# Antibody Fv variants against an FMN-binding domain-containing protein

The target is an FMN-binding domain-containing protein from Bacteroidales.

Target sequence: MKIRNLLLTAAAVTTAAVAMTSGGSADDVMTRSADGTYVVNTTTLAPTVKGYAGATPLKIHIKNDRVVKIEALPNRESHNLFLRAEKGLFGKWTGKHVGEASKQKVDAVSGATYSSNAIKENVKRGLSYYRKHKK

Starting Fv, with heavy (H:) and light (L:) chains each numbered sequentially: VH: EVQLVQSGAEVKKPGASVKVSCKASGYNFTTSQMHWVRQAPGQGLEWIGGIDLLLDTTKYRRKFQGRVTMTADTSTSTVYMELSSLRSEDTAVYYCTRVTVRGLHPSLEYWGQGTLVTVSS VL: DVQVTQSPSSLSASVGDRVTITCRSSQSSGGGNGGYAPSWYLHKPGKAPQLLIYGASNRASGVPDRFSGSGSGTDFTLTISSLQPEDFATYYCLQIGYNSLTFGQGTKVEIK

Backbone model:
Amino acid sequence: MKIRNLLLTAAAVTTAAVAMTSGGSADDVMTRSADGTYVVNTTTLAPTVKGYAGATPLKIHIKNDRVVKIEALPNRESHNLFLRAEKGLFGKWTGKHVGEASKQKVDAVSGATYSSNAIKENVKRGLSYYRKHKK
Amino acid sequence: EVQLVQSGAEVKKPGASVKVSCKASGYNFTTSQMHWVRQAPGQGLEWIGGIDLLLDTTKYRRKFQGRVTMTADTSTSTVYMELSSLRSEDTAVYYCTRVTVRGLHPSLEYWGQGTLVTVSS
Amino acid sequence: DVQVTQSPSSLSASVGDRVTITCRSSQSSGGGNGGYAPSWYLHKPGKAPQLLIYGASNRASGVPDRFSGSGSGTDFTLTISSLQPEDFATYYCLQIGYNSLTFGQGTKVEIK
């Protein structure tokens, strides 16, 4: 088994939470920063979920059991259509308690149905992971 | 190191059931999708179904719907596939395999060693 | 719903030959209803399938550079540039979708 060295110092850097999972394998799913913010990377949580052109992985930032921020990771979707889905959807979960967010019914953005559905599935899976692995 | 270790070969009569196990190690079991694929003699690879351990859901190929059940035991990191109402056509090597993602592309990178199930009178 | 057809279903070749196998999906990998770009597997009797190519064109770890993949949309190709003795096997393409995994029917590469 390969031993990872990825987390020894990176947890101390809050802005590095965006770049902290530099260890890079499919198994780096959730980190916790010094201020108590969890960041869930959905890249490996939705292996059979795609938008129009491909996967739409997200980072979901959670503090005090509330969704603080959702950010998109690189994807192959149409830039314009994905931005439309992003603008129409991320706010539906942001600010909500994870329990409420997990139950949130969210409609696809018109003209961006495939990207919208992929985003919704990635959020669902990210929140499920958080709930199962936050202790 | 990712390992998928399957249970041993089985011989069954028509009408019986078989339950094949797949014990996983070397990765985060509870976030994975595990799939089952078989190959009958002289035939190609055939997907049977899969279990999503994150969402606790299953999906089965329509042909197997009603005859297959996939379950998991997280305490032992083991997935099970049970196939009922066995027929001679179910004679095959059964593989468990894990979906992985590299560069936003999914694939079946890790496979169990296979379990021969023979259905004969 | 997704159908994946390989061609040819079998072929005979000699060591050193260039081998080309095609995979056609009924739905585009870039389309919303389609699956991901396919992956390619090598399978020998008594052994587990081995991943060769993922995402249509990326070699898996440890796979020799004589194996290459190409294609987009619905049409994909696996090429073995110079066939070696260990390459006589059956090859499969796989399209992973949201609700199903669909293998091609296989291409058996036999020694001439």

Every structure and binding outcome described here comes from computation rather than experiment.

## H:Asp52 to Gly and H:Asp56 to Ala

In the starting Fv, the first template, these CDR-H2 aspartates form salt bridges with target Arg125 and Lys132, respectively. With both replacements, the binder is predicted to grip the target far worse. No reliable binding position emerges. Losing two complementary charges is the likely cause, though their contributions cannot be separated here.

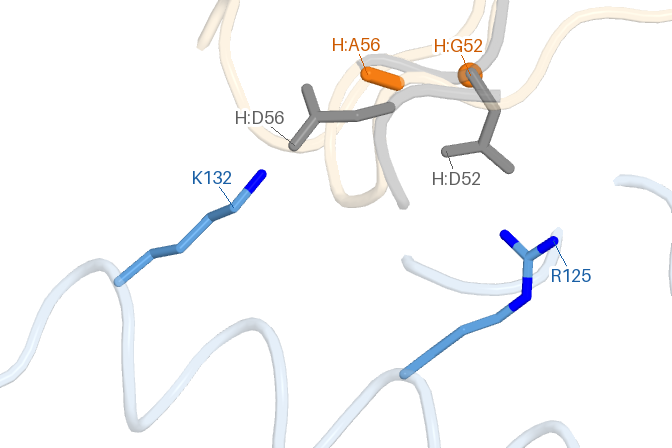
H:Asp52 to Gly and H:Asp56 to Ala, overlaid on the template pose near target Arg125 and Lys132, with old side chains gray, new ones orange and target residues blue. Dashes in these pictures mark polar contacts in a single prediction; a bond that most other predictions lack is treated as absent in the text.

## H:Leu55 to Arg

This CDR-H2 leucine rests against target Lys124 and Arg125. In the model, the mutant performs far worse than the template. Its placement is uncertain, plausibly because arginine brings a positive charge alongside two others.

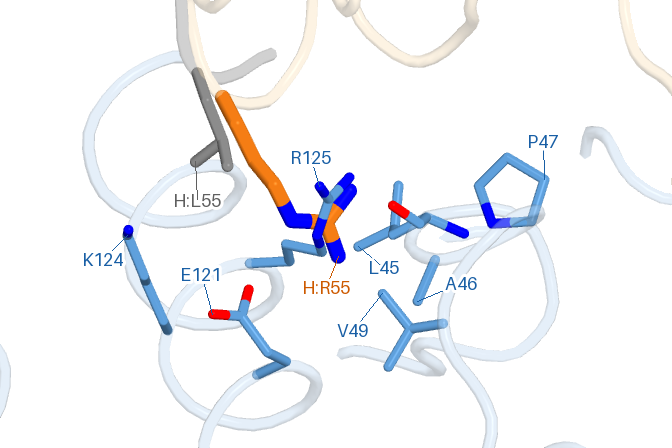
H:Leu55 to Arg on the template pose, near target Glu121, Lys124 and Arg125.

## L:Gly35 to Gln

L:Gly35 in CDR-L1 only grazes target Lys50. Should the binder carry glutamine here, its affinity is expected to hold steady. The contact remains marginal, so the longer side chain apparently adds little, and the template is unchanged.

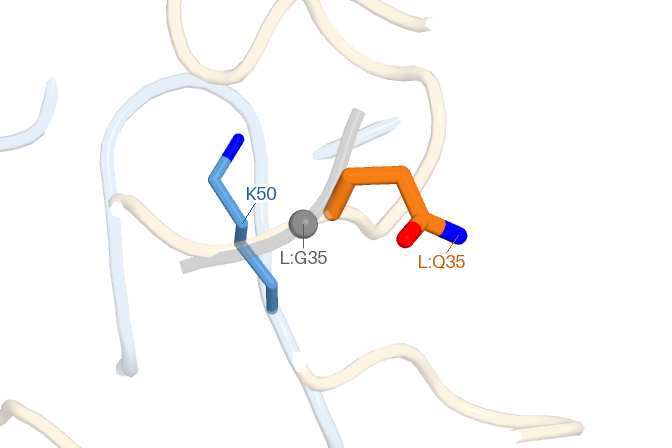
L:Gly35 to Gln beside target Lys50.

## H:Leu53 to Ile

H:Leu53 in CDR-H2 makes a backbone hydrogen bond to target Lys132. With isoleucine in place, predicted binding stays level, and the template keeps leucine. Both that bond and the H:Asp56 salt bridge to Lys132 disappear, suggesting that these links are dispensable.

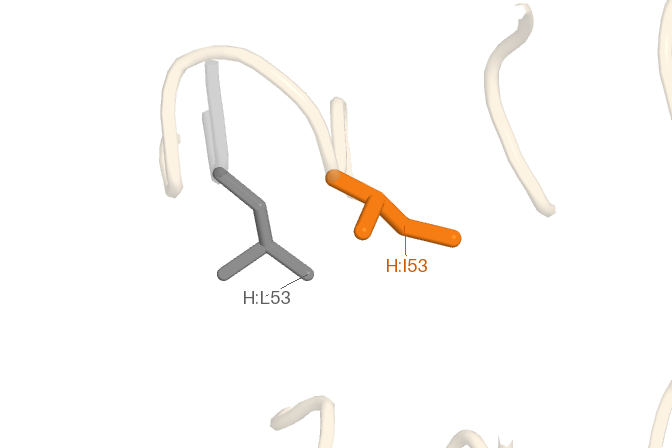
H:Leu53 to Ile in close-up.

## H:Pro106 to Arg and L:Tyr36 to Arg

H:Pro106 in CDR-H3 brushes target Pro47. L:Tyr36 in CDR-L1 lies across target Thr48, Val49 and Lys50 and hydrogen-bonds to the Val49 backbone. With two arginines, the modelled grip is far weaker. The mutant has no dependable pose. Crowding or repulsion from Lys50 could be responsible, but neither replacement is tested alone.

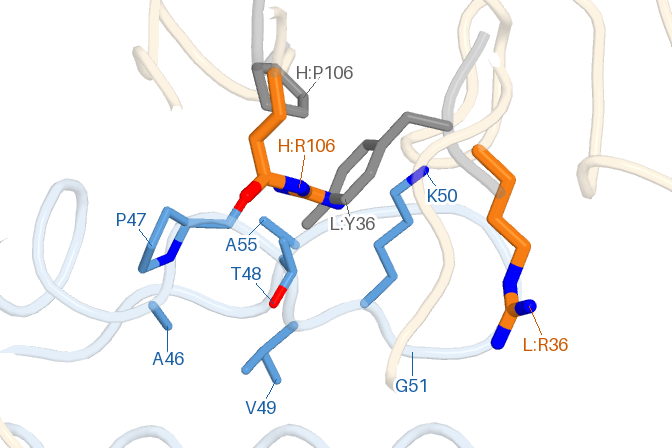
H:Pro106 to Arg and L:Tyr36 to Arg near target Pro47, Thr48, Val49 and Lys50.

## L:Gly35 to Ala

The template's glycine makes only glancing contact with target Lys50. The alanine mutant is predicted to perform better and becomes the template. Its contact is equally faint and does not explain the gain. A methyl group might steady this glycine-rich loop without the bulk of glutamine.

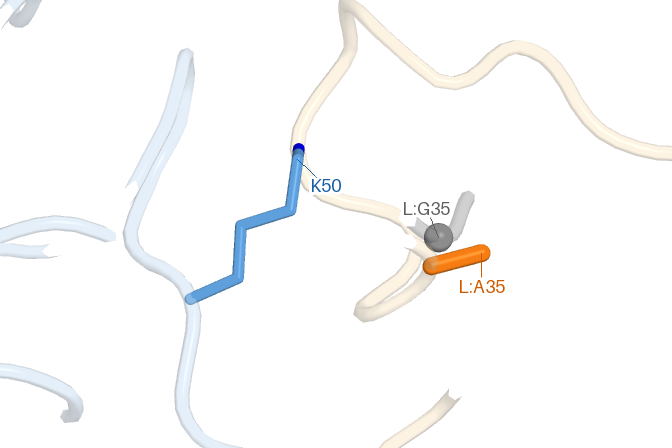
L:Gly35 to Ala beside target Lys50.

## H:Asp52 to Asn

H:Asp52 pairs with target Arg125. When the binder carries asparagine instead, its computed affinity falls steeply. The complex cannot be modelled with confidence. Asparagine keeps roughly the same shape but is neutral, which points to charge as the essential feature.

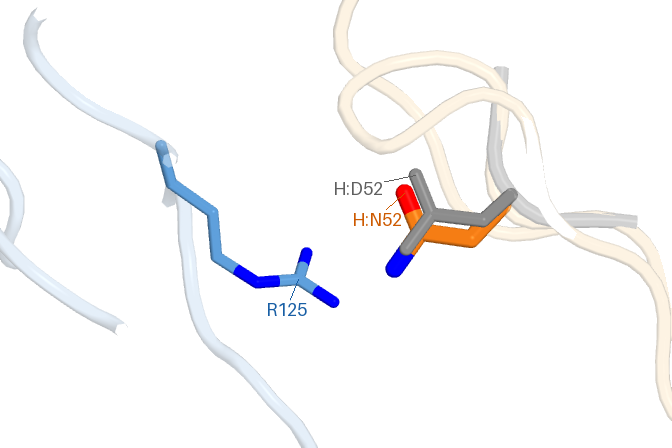
H:Asp52 to Asn on the template pose, beside target Arg125.

## H:Leu54 to Tyr

This CDR-H2 leucine nestles among target Leu45, Arg125, Ser128 and Tyr129, with a backbone hydrogen bond to Lys132. With tyrosine in place, predicted binding drops sharply. No convincing pose remains, probably because the ring and its hydroxyl overfill the space.

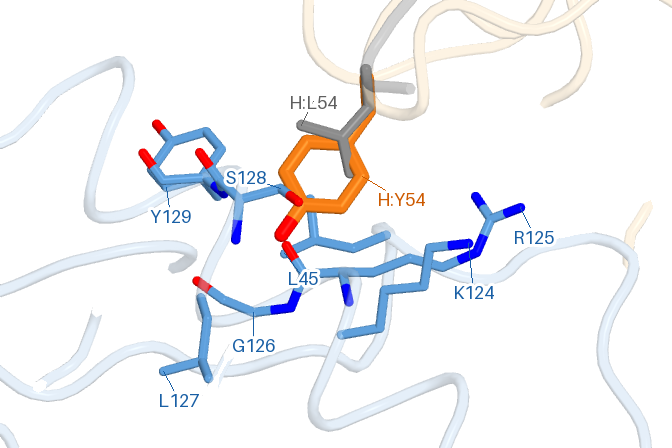
H:Leu54 to Tyr on the template pose, among target Leu45, Arg125, Ser128 and Tyr129.

## H:Val99 to Ser and L:Tyr36 to Val

H:Val99 in CDR-H3 sits against target Pro47, while L:Tyr36 covers the adjoining stretch through Lys50. With these replacements, the binder is predicted to hold the target far less well. Its position is unresolved. Both remove nonpolar surface facing the same target loop, and either could account for the loss.

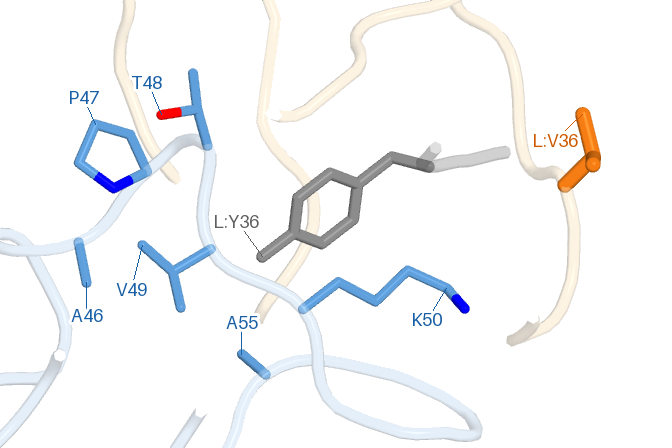
L:Tyr36 to Val on the template pose, near target Thr48, Val49 and Lys50.

## L:Gly31 to Leu

L:Gly31 in CDR-L1 lightly touches target Lys50 and Tyr52. In the model, the mutant performs on par with the template and is not retained. Leucine packs against target Tyr52 and Ala53, but L:Ser29 loses its backbone hydrogen bond to Lys50, perhaps as the loop shifts.

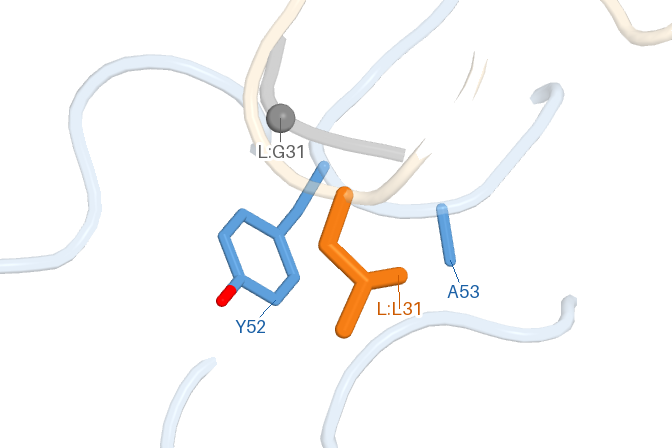
L:Gly31 to Leu near target Tyr52 and Ala53, with the template overlaid on the mutant pose.

## H:Leu104 to Phe

H:Leu104 in CDR-H3 contacts target Ala55 and Pro57. Should the binder carry phenylalanine, its affinity is expected to fall a long way. No trustworthy pose is found. Both residues are hydrophobic, so the larger, flat ring probably fits poorly.

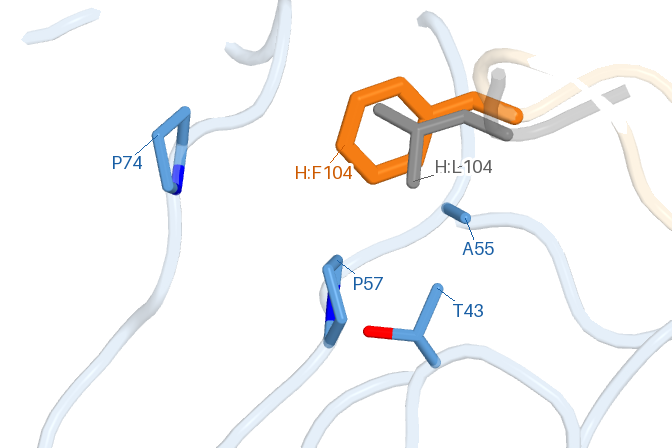
H:Leu104 to Phe among target Thr43, Ala55, Pro57 and Pro74.

## L:Ser29 to Trp

L:Ser29 in CDR-L1 forms a backbone hydrogen bond with target Lys50. With tryptophan in place, computed binding stays level, and serine is kept. The bond gives way to a slight touch, implying that this position contributes little.

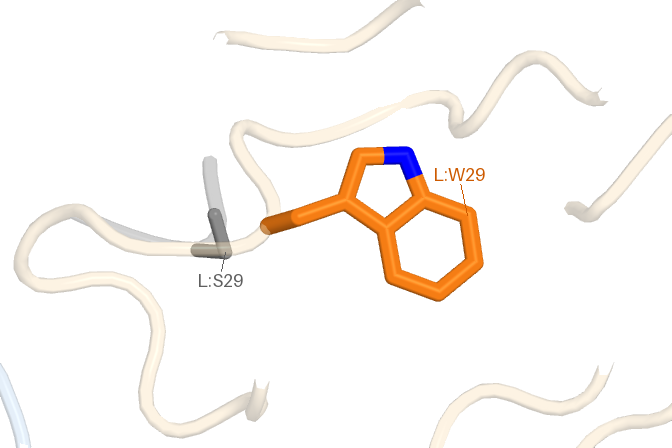
L:Ser29 to Trp in close-up.

## H:Leu54 to Ala and L:Gly97 to Lys

H:Leu54 lies between target Leu45 and the helix bearing Arg125, while L:Gly97 in CDR-L3 skims target Thr48. With both replacements, the predicted grip is far worse. The mutant cannot be placed reliably. Alanine may underfill the space that tyrosine seems to crowd, although the added lysine could also be responsible.

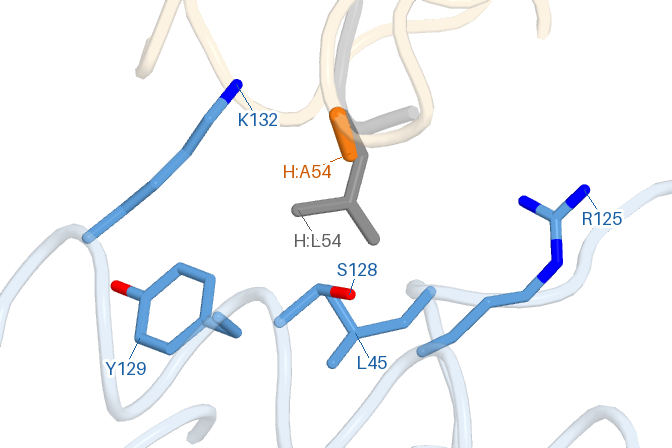
H:Leu54 to Ala on the template pose, among target Leu45, Arg125, Ser128 and Tyr129.

## L:Asn33 to Trp

In the current template, L:Asn33 in CDR-L1 scarcely reaches target Lys50. The mutant is predicted to perform about as well as the template and is not carried forward. Tryptophan meets target Val49, Asn117 and Glu121, and L:Tyr36 gains a hydrogen bond to the Lys50 backbone. The contacts do not explain why no benefit follows.

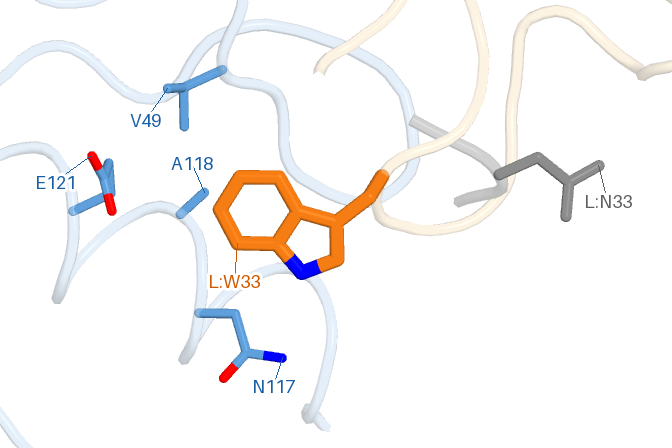
L:Asn33 to Trp near target Val49, Asn117 and Glu121, with the template overlaid on the mutant pose.

## H:His105 to Asp

H:His105 in CDR-H3 makes minimal contact with target Arg76. When the binder carries aspartate, its predicted affinity rises greatly, and this mutant becomes the template. H:Asp105 forms a salt bridge with Arg76. H:Leu104 gains packing against target Asn75 and Arg76, as does L:Tyr36 against target Ala55. The charge pair likely anchors CDR-H3 and seats its neighbours more closely.

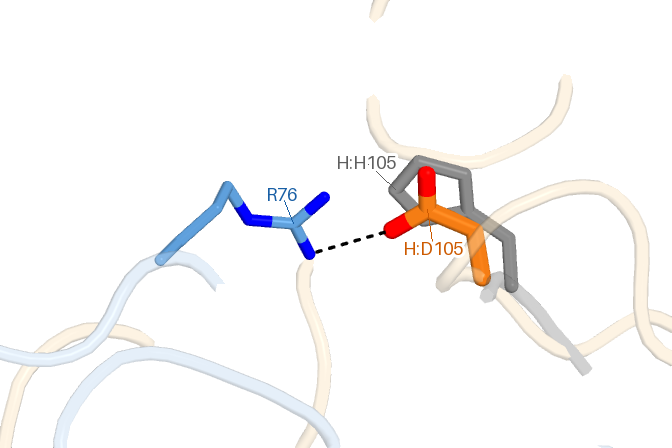
H:His105 to Asp beside target Arg76.

## L:Tyr36 to Pro and L:Leu101 to Phe

L:Tyr36 now covers target Thr48, Val49, Lys50, Gly54 and Ala55 and hydrogen-bonds to the Val49 backbone. L:Leu101 in CDR-L3 has no consistent target contact. With both replacements in place, predicted binding rises, and both are kept.

Proline packs only against Lys50, while phenylalanine reaches Thr48. L:Tyr98 gains a hydrogen bond to target Glu121, and H:Pro106 loses its packing against target Pro47. A stiffer CDR-L1 and the new aromatic contact may outweigh the losses, but neither replacement can be credited alone.

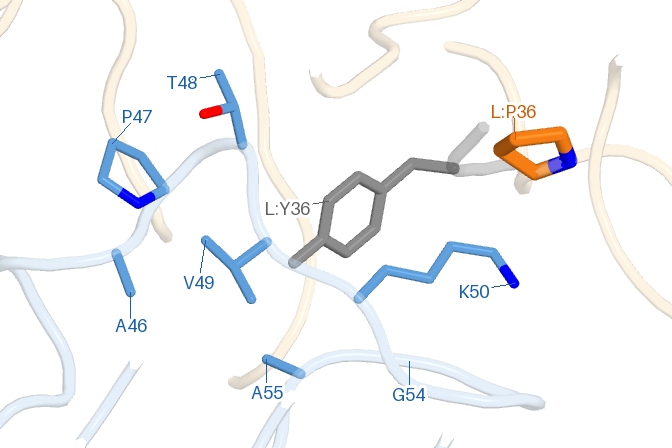
L:Tyr36 to Pro near target Thr48, Val49, Lys50 and Ala55.

## The resulting design and what the target favors

The best design combines L:Gly35 to Ala, H:His105 to Asp, L:Tyr36 to Pro and L:Leu101 to Phe. It is predicted to bind far better than the starting Fv, with a confidently modelled interface.

Final sequence: VH: EVQLVQSGAEVKKPGASVKVSCKASGYNFTTSQMHWVRQAPGQGLEWIGGIDLLLDTTKYRRKFQGRVTMTADTSTSTVYMELSSLRSEDTAVYYCTRVTVRGLDPSLEYWGQGTLVTVSS VL: DVQVTQSPSSLSASVGDRVTITCRSSQSSGGGNGAPAPSWYLHKPGKAPQLLIYGASNRASGVPDRFSGSGSGTDFTLTISSLQPEDFATYYCLQIGYNSFTFGQGTKVEIK

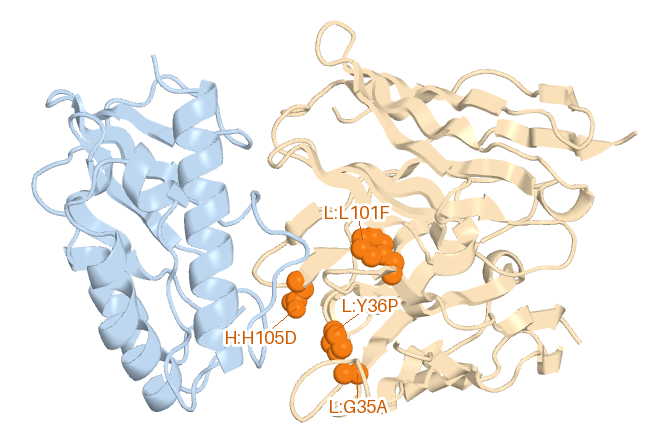
The final complex, with the target pale blue, the binder pale orange and side chains that differ from the start as orange spheres.

The predictions favor acidic side chains opposite two target arginines: H:Asp52 at Arg125 and H:Asp105 at Arg76. They also favor leucine at H:54 and H:55 against the target helix, and at H:104 against target Ala55 and Pro57. H:Val99 and H:Val101 cover target Pro47, while L:Ile96, L:Tyr98 and L:Phe101 supply hydrophobic and aromatic contacts around target Thr48 and Val49.

CDR-L1 is more tolerant. Alanine is preferred at L:35, and extra bulk at L:29, L:31 or L:33 makes little difference. Proline at L:36 is supported only in combination with L:Phe101.

The models argue against neutralizing H:52, placing arginine at H:55, or putting aromatic rings at H:54 or H:104. Paired replacements that add positive charge or trim packing near the target's Pro47 to Lys50 loop also fare poorly, although their individual effects remain unresolved.